Antibody variants against a Caulobacter DUF6894 protein

A glutamate sits on a strand of the target, a DUF6894 domain-containing protein from Caulobacter, placing a negative charge beside the hydrophobic face of a helix. An antibody Fv is modelled across both features. Nothing here was measured: all structures and binding effects are computational predictions.

Target sequence: MTTFHFDIDSDGAATTEQVDAADAPAAIRQALLLVSEILRDHALCDHTAISLRISVRSQDEQVVWQGSARGLQPVVEDNDVKDPGETRADRPGSNPL

Starting design: VH: QVQLVQSGAEVKKPGASVKVSCKASGYGFGASEMHWVRQAPGQGLEWIGYIVIIFGNTYYNQKFKNRVTMTRDTSTSTAYMELSRLRSEDTAVYYCAHQSLLRVGPGSGMDIWGQGTTLTVSS VL: DIQMTQSPSSLSASVGDRVTITCKASQSVSDNGRNLLNWYQQKPGKAPKLLIYAASNLQSGVPSRFSGSGSGTDFTLTISPVQAEDFATYYCQQQYDIPYTFGAGTKLELK

Computed backbone of the complex, before any changes:
Amino acid sequence: MTTFHFDIDSDGAATTEQVDAADAPAAIRQALLLVSEILRDHALCDHTAISLRISVRSQDEQVVWQGSARGLQPVVEDNDVKDPGETRADRPGSNPL
Amino acid sequence: QVQLVQSGAEVKKPGASVKVSCKASGYGFGASEMHWVRQAPGQGLEWIGYIVIIFGNTYYNQKFKNRVTMTRDTSTSTAYMELSRLRSEDTAVYYCAHQSLLRVGPGSGMDIWGQGTTLTVSS
Amino acid sequence: DIQMTQSPSSLSASVGDRVTITCKASQSVSDNGRNLLNWYQQKPGKAPKLLIYAASNLQSGVPSRFSGSGSGTDFTLTISPVQAEDFATYYCQQQYDIPYTFGAGTKLELK
């Protein structure tokens, strides 16, 4: 078992997790599982926007894998648009600045 | 939606251990953190730590680091907090609380809380 | 540890009043332009409820009479107008650095 570092960045919120895996391919499969859980959670909670970057680093700080997922709902100029949340996702209720 | 149901009240003697469970129902258990917070009678909220569900990594308030263990069982969607070497000042209500691993937008806060588990530590 | 100082510790208000609660961090709780500061409401015998995340964002299902503002070290929760169901204790929490400390709470009571 070797320690890998998962750098997880979502809209500028960054965190790093230490993940033990047998080798780099095993660590990469764990990163893919993480992405799939995040996408599943977004879909089930009606969160249609995502901005995600994950990097897998070895103990010697080499990036052995990098992945991203990005989906943005186009801004709609309509007062009926709602922000993403725990309800069925509608487009944002106000334009982003 | 994640709903969190905690185990029932506990009465313990000083020096014992307690293990509180927090069962999640709903979506996204693997893409979440489970935080634990306590509240002594008539007091404010005190953060204990959290566990990253998919990986099992733990982050503890240093105050509890040698006495607390957080675990999870992904097959039953249940998180656990064990507190050892109990003292009378550990008498409190213990809450589990969900937060998104991504910590952006609505995930920037602990958005779903369990009902609380009352622990009484007395001789 | 980052200390969170709430004031006042308690206050009395009537229905219809405007109430302001402050929270001051012992150091900045901003990261990359995000204020890592949340507000919770707690009623007796109940779990806390998230009201405001990232200083100023209203949690889904929370009435628009609640608002948050501030940045860096100084944050404000405003309730306007106060309703009967708003009499509770309010907590700020920072999530900039572990331990993710709460303020001591502000009890809002009916005058």

HC and LC mark the binder's heavy and light chains, each numbered sequentially rather than by an antibody convention. Residues without a chain label belong to the target. Each variant is made from, and compared with, the working design, meaning the best so far. At first this is the starting design.

Variant 1. Is HC Y27L predicted to be better, worse or the same as the working design for binding the target?

Result: Worse. HC Tyr27, in CDR-H1, rests against the helix residue Leu44, whereas the leucine variant cannot be placed reliably on the target. Leucine is hydrophobic too, so the loss suggests that tyrosine's reach, flat ring or hydroxyl matters here.

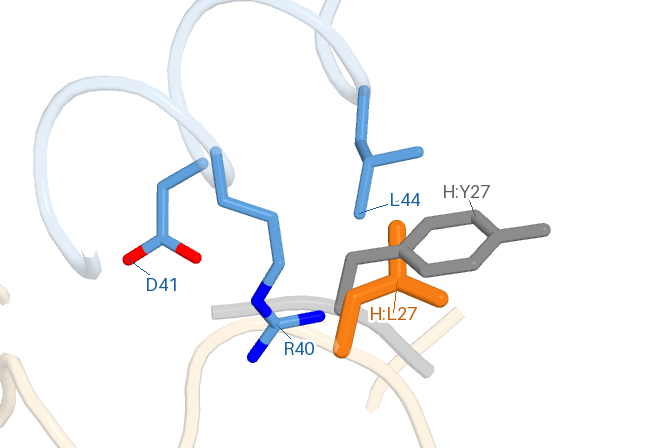
HC Y27L near Arg40, Asp41 and Leu44, with the old side chain in gray, the new one in orange and target residues in blue. Dashes in these pictures mark polar contacts in a single prediction; a bond that most other predictions lack is treated as absent in the text.

Variant 2. How would binding shift if the binder took on HC N57R?

Result: It is predicted to weaken. HC Asn57, in CDR-H2, hydrogen-bonds to Glu17, the strand glutamate. Arginine might seem a natural partner for an acid, yet no dependable binding arrangement emerges. Its long side chain may overshoot the spot that asparagine's amide reaches.

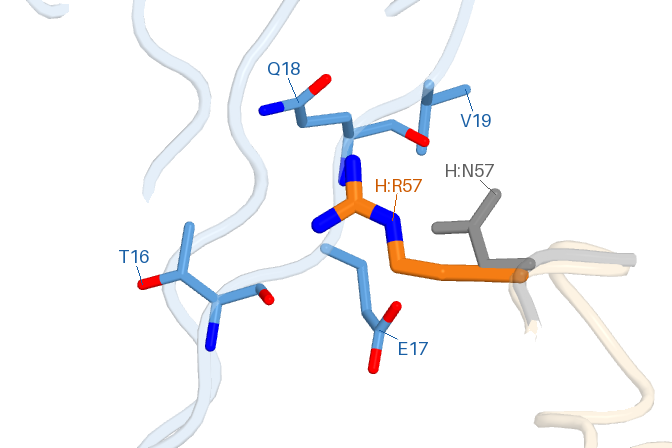
HC N57R overlaid on the earlier pose, beside Thr16, Glu17, Gln18 and Val19.

Variant 3. Does HC A31F gain or lose affinity compared with the working design?

Result: It loses a great deal of predicted affinity. The methyl group of HC Ala31, in CDR-H1, tucks against Glu37 and Ile38 on the helix. With phenylalanine the complex becomes uncertain, probably because a ring cannot fit where loop and helix approach so closely.

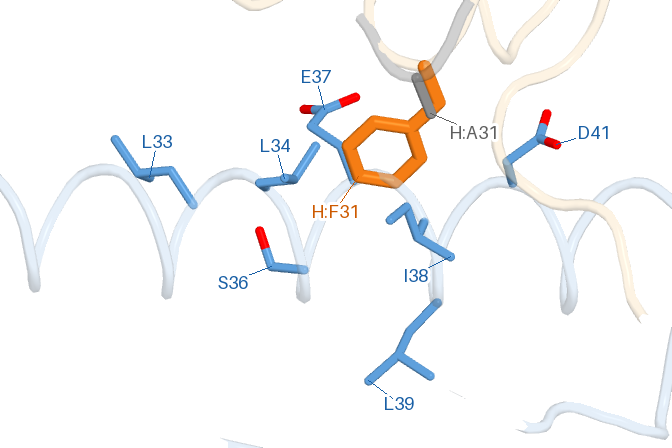
HC A31F superimposed on the earlier pose, near Leu34, Glu37, Ile38 and Asp41.

Variant 4. If we introduce HC A31Y, should we expect the binder to improve?

Result: No, expect a steep decline. Alanine's fit against Glu37 and Ile38 again gives way to an ill-defined complex. Tyrosine's hydroxyl could in principle bond to a nearby acid, but that would do little to relieve the likely crowding by its ring.

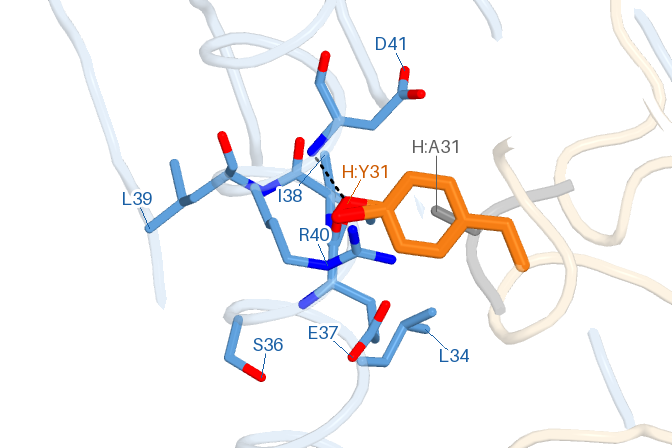
HC A31Y with Leu34, Glu37, Ile38 and Asp41.

Variant 5. What is the likely effect of HC N57L?

Result: A loss in predicted binding. Leucine resembles asparagine in size and branching but cannot supply its side-chain hydrogen bond to Glu17, and the binder's placement becomes doubtful. Shape alone appears insufficient next to this carboxylate.

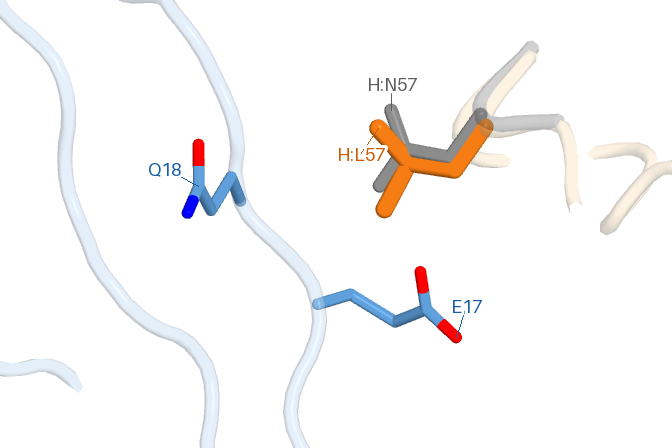
HC N57L laid over the earlier pose, next to Glu17 and Gln18.

Variant 6. Is LC Q59S better, worse or the same as the working design in predicted binding?

Result: Worse. LC Gln59, in CDR-L2, has no consistent contact with the target, and the serine variant yields no trustworthy complex. The contacts do not explain this loss.

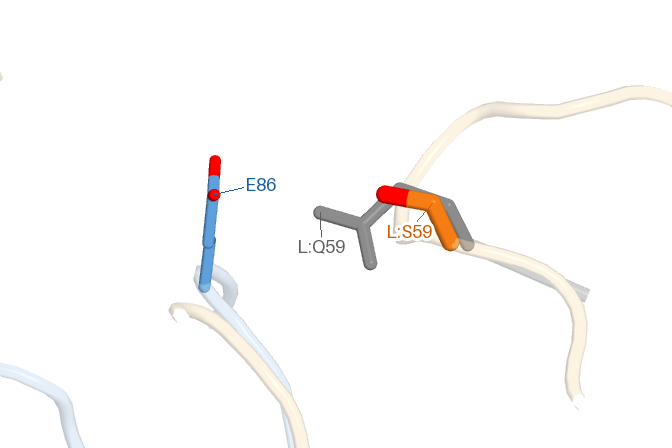
LC Q59S overlaid on the earlier pose, with Glu86 drawn.

Variant 7. How would binding shift with HC A31I?

Result: It is expected to weaken. Isoleucine puts a branched side chain where alanine meets Glu37 and Ile38, and no clear fit results. The penalty is milder than for either aromatic ring, consistent with a tight space in which more bulk costs more.

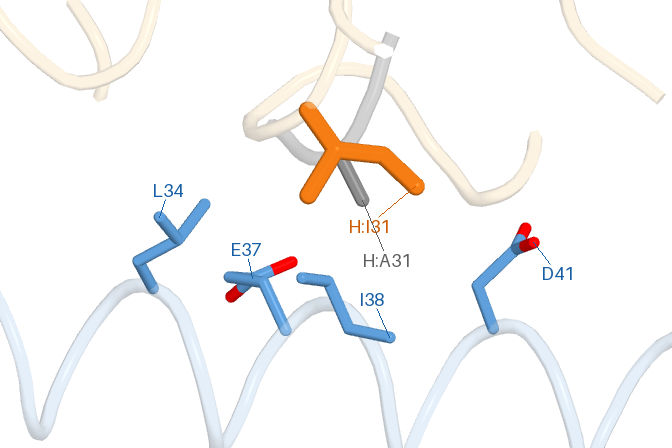
HC A31I beside Leu34, Glu37, Ile38 and Asp41.

Variant 8. Does the HC N57M variant gain or lose affinity for the target?

Result: Its predicted affinity falls sharply. Methionine replaces the amide that bonds to Glu17 with a flexible, largely nonpolar chain, leaving the binder's position unresolved. The missing hydrogen bond is a plausible cause, though it does not explain why methionine fares worse than leucine.

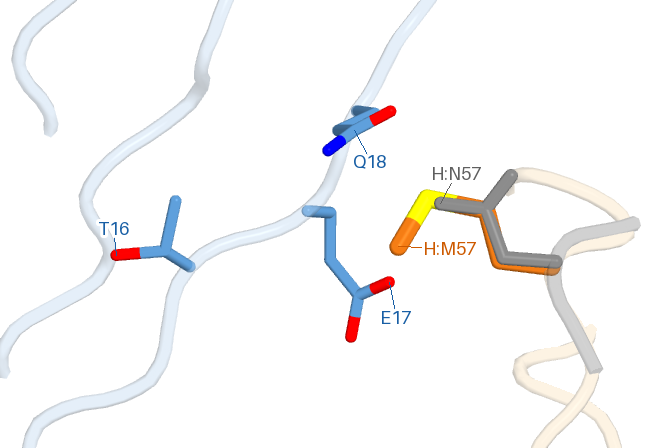
HC N57M superimposed on the earlier pose, near Thr16, Glu17 and Gln18.

Variant 9. Should we expect HC I54V to improve the binder?

Result: No, expect a decline. HC Ile54, in CDR-H2, lies against Leu33 and Leu34 on the helix. Valine is only one carbon smaller, yet the variant has no well-supported placement. This hydrophobic patch seems to need more coverage than valine offers.

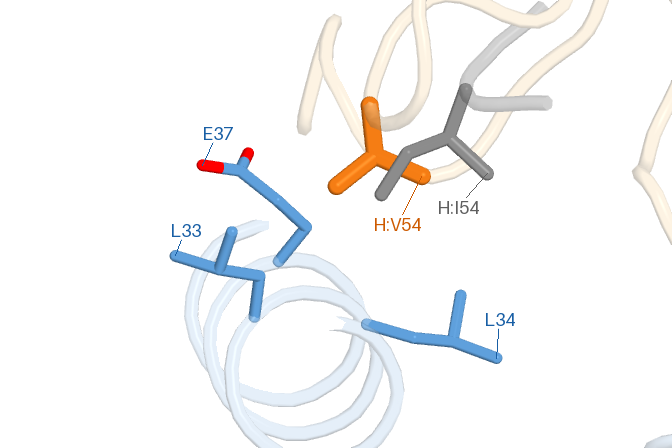
HC I54V with Leu33, Leu34 and Glu37.

Variant 10. What is the likely effect of HC V104G?

Result: A gain in predicted binding. HC Val104, in CDR-H3, leans on Ser10 and Asp11, where a strand gives way to a loop. Glycine instead hydrogen-bonds to Ser10 through its backbone, while neighbouring HC Arg103 picks up contacts with Ala13 and Thr15. Removing the branched side chain probably lets CDR-H3 bend closer to the strands. HC V104G is carried forward in the working design.

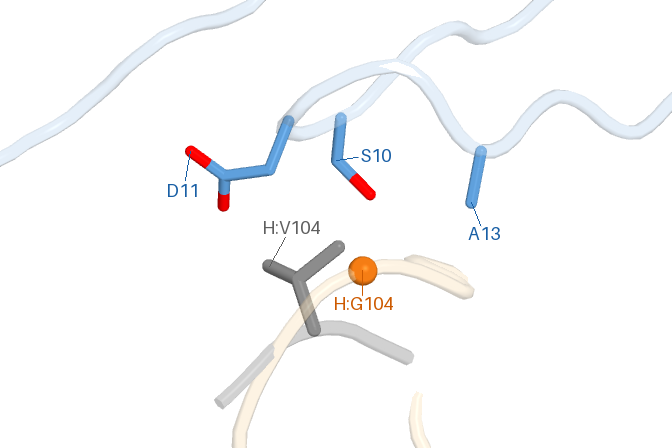
HC V104G beside Ser10, Asp11 and Ala13.

Variant 11. Is HC N57Y predicted to bind better, worse or the same as this working design?

Result: Far worse. HC Asn57 now hydrogen-bonds to both Glu17 and the backbone of Gln18, whereas tyrosine gives no reliable complex. Tyrosine can form hydrogen bonds, but its hydroxyl sits beyond a rigid ring, probably too far out to serve these partners.

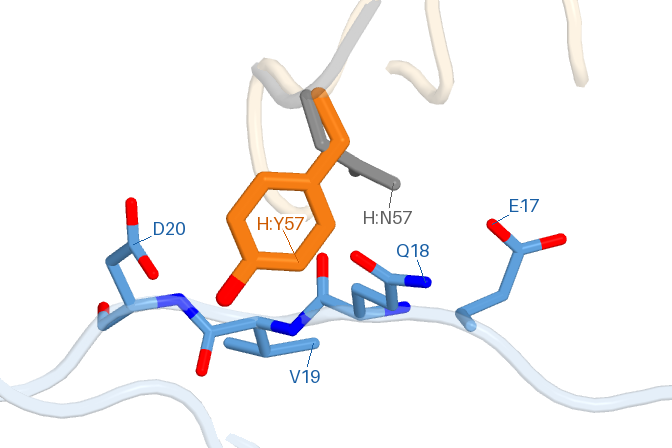
HC N57Y laid over the earlier pose, alongside Glu17, Gln18, Val19 and Asp20.

Variant 12. How would binding shift if the binder took on HC Y27A?

Result: It is predicted to weaken greatly. In the working design, HC Tyr27 spreads across Asp41, Leu44 and Cys45 at the end of the helix. With alanine, the binder has no settled position. A methyl group presumably cannot span this surface, and leucine's milder loss, though on an earlier design, fits that reading.

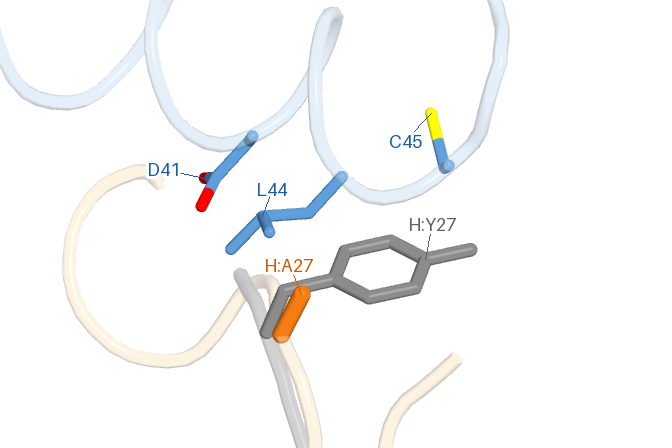
HC Y27A overlaid on the earlier pose, near Asp41, Leu44 and Cys45.

Variant 13. With HC V104G in place, does HC N57R gain or lose affinity?

Result: It loses predicted affinity. This time the binder adopts a different pose, in which HC Arg57 forms a salt bridge with Asp41 and touches Cys45. Asparagine's bonds to Glu17 and the Gln18 backbone are gone. The new charge pair apparently does not repay the loss of the earlier arrangement, so an attractive contact must be judged with the whole interface.

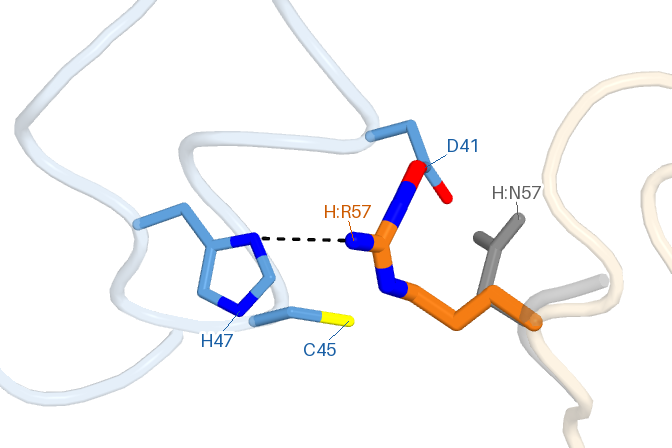
HC N57R near Asp41, Cys45 and His47, with the old binder laid onto the new pose.

Variant 14. If we introduce HC I54H, should we expect an improvement?

Result: No, expect a large decline. HC Ile54 now contacts Leu33, Leu34 and Glu37, while the histidine variant cannot be positioned with confidence. Histidine's ring nitrogens favor water or hydrogen-bond partners, so burying them against leucines is probably costly.

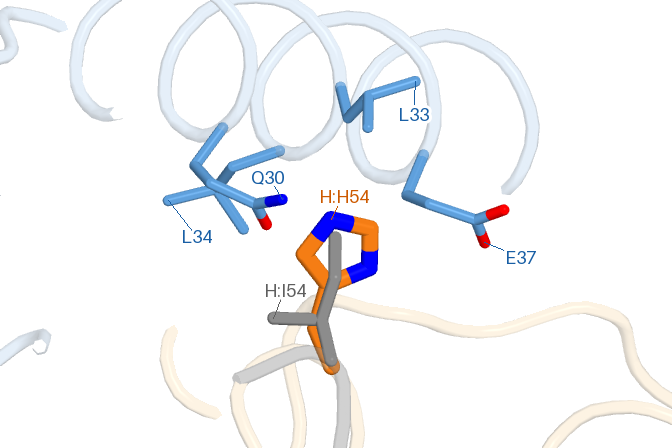
HC I54H superimposed on the earlier pose, with Gln30, Leu33, Leu34 and Glu37.

Variant 15. What is the likely effect of HC I54F?

Result: A gain in modelled binding. Phenylalanine keeps isoleucine's contacts with Leu33 and Leu34 but gives up Glu37, and the pose shifts. HC Val52 and HC Phe55 gain contact with Glu17, while HC Phe55 leaves Gln30 and HC Leu101 leaves Ile8 and Leu34. Taken with valine and histidine, this suggests that the position needs both size and nonpolar character, although the wider rearrangement may contribute. HC I54F joins HC V104G in the working design.

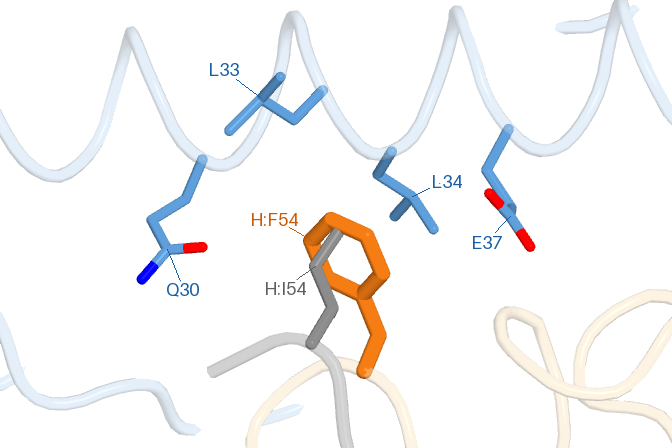
HC I54F beside Gln30, Leu33, Leu34 and Glu37.

Variant 16. Is HC Y59F better, worse or the same as the working design in predicted binding?

Result: Far worse. HC Tyr59, in CDR-H2, only grazes Glu17 in the working design, yet removing its hydroxyl leaves the complex uncertain. So faint a contact does not explain so large a loss. The tyrosine does hydrogen-bond to Glu17 in the starting design, so its hydroxyl may matter more than the current pose shows.

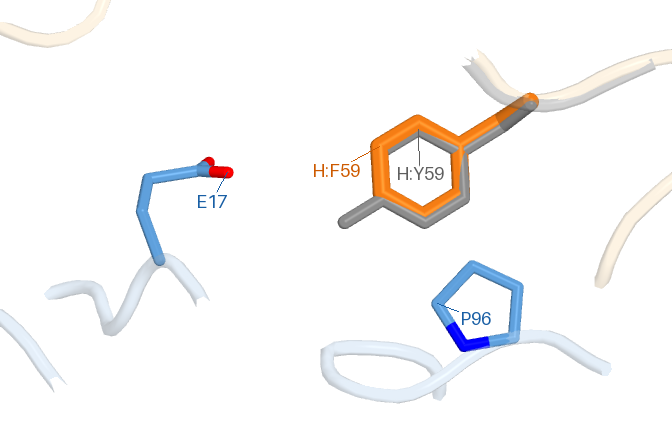
HC Y59F laid over the earlier pose, with Glu17 and Pro96.

Variant 17. How would binding shift with HC G30L?

Result: It is predicted to strengthen greatly. HC Gly30, in CDR-H1, scarcely reaches Glu37, whereas leucine settles against it, plausibly along the nonpolar stem of the glutamate. HC Tyr59 now rests on Glu17, and HC Leu101 recovers Ile8 and Leu34. HC Glu33 also no longer lies close to the like-charged Glu17. The gain probably combines a filled gap, closer packing elsewhere and reduced repulsion. HC G30L is carried forward.

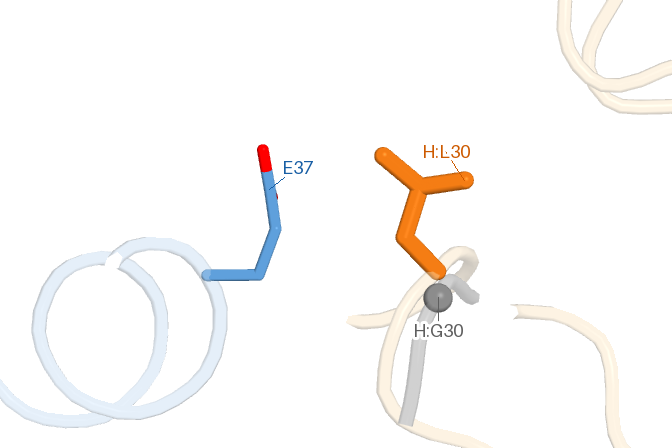
HC G30L next to Glu37.

The best design overall is HC G30L + HC I54F + HC V104G. It is predicted to bind far better than the starting design, and its interface is modelled with confidence.

Final design: VH: QVQLVQSGAEVKKPGASVKVSCKASGYGFLASEMHWVRQAPGQGLEWIGYIVIFFGNTYYNQKFKNRVTMTRDTSTSTAYMELSRLRSEDTAVYYCAHQSLLRGGPGSGMDIWGQGTTLTVSS VL: DIQMTQSPSSLSASVGDRVTITCKASQSVSDNGRNLLNWYQQKPGKAPKLLIYAASNLQSGVPSRFSGSGSGTDFTLTISPVQAEDFATYYCQQQYDIPYTFGAGTKLELK

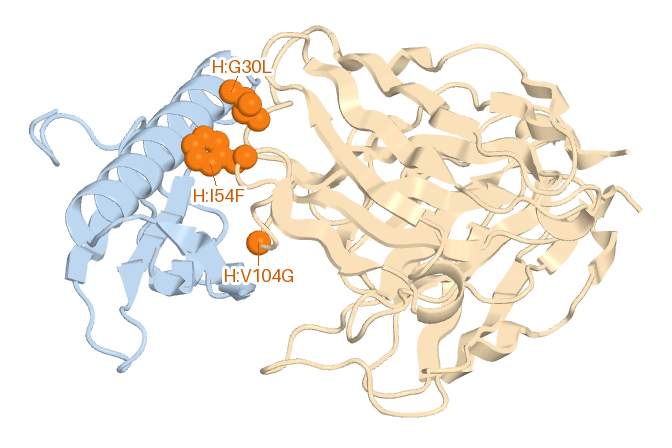
The whole final complex, with the target in pale blue, the binder in pale orange and side chains that differ from the start as orange spheres.

The predictions favor a binder whose heavy chain covers the target's helix with nonpolar surface while offering well-placed hydrogen bonds to its strands. Along the helix, they favor leucine at HC 30 against Glu37, a small alanine at HC 31, and a large hydrophobic ring at HC 54 against Leu33 and Leu34. HC Tyr27 covers the helix end and bonds to the Leu44 backbone, while the backbone of HC Gly28 bonds to Asp41.

Around Glu17, the preference is for the short amide of HC Asn57 and the hydroxyl-bearing ring of HC Tyr59. Near Ser10, glycine at HC 104 is preferred to valine, with the backbone making the contact. HC Phe55, HC Leu101 and HC Leu102 bridge strands and helix, and LC Arg34 touches Ala13, but no variant tests these positions.

The predictions argue against adding bulk at HC 31, shrinking HC Tyr27, putting a smaller or polar residue at HC 54, or removing the hydroxyl at HC 59. They also disfavor long or nonpolar side chains at HC 57, even arginine with its complementary charge. Serine at LC 59 is disfavored as well, a reminder that a position without steady target contact is not necessarily free to change.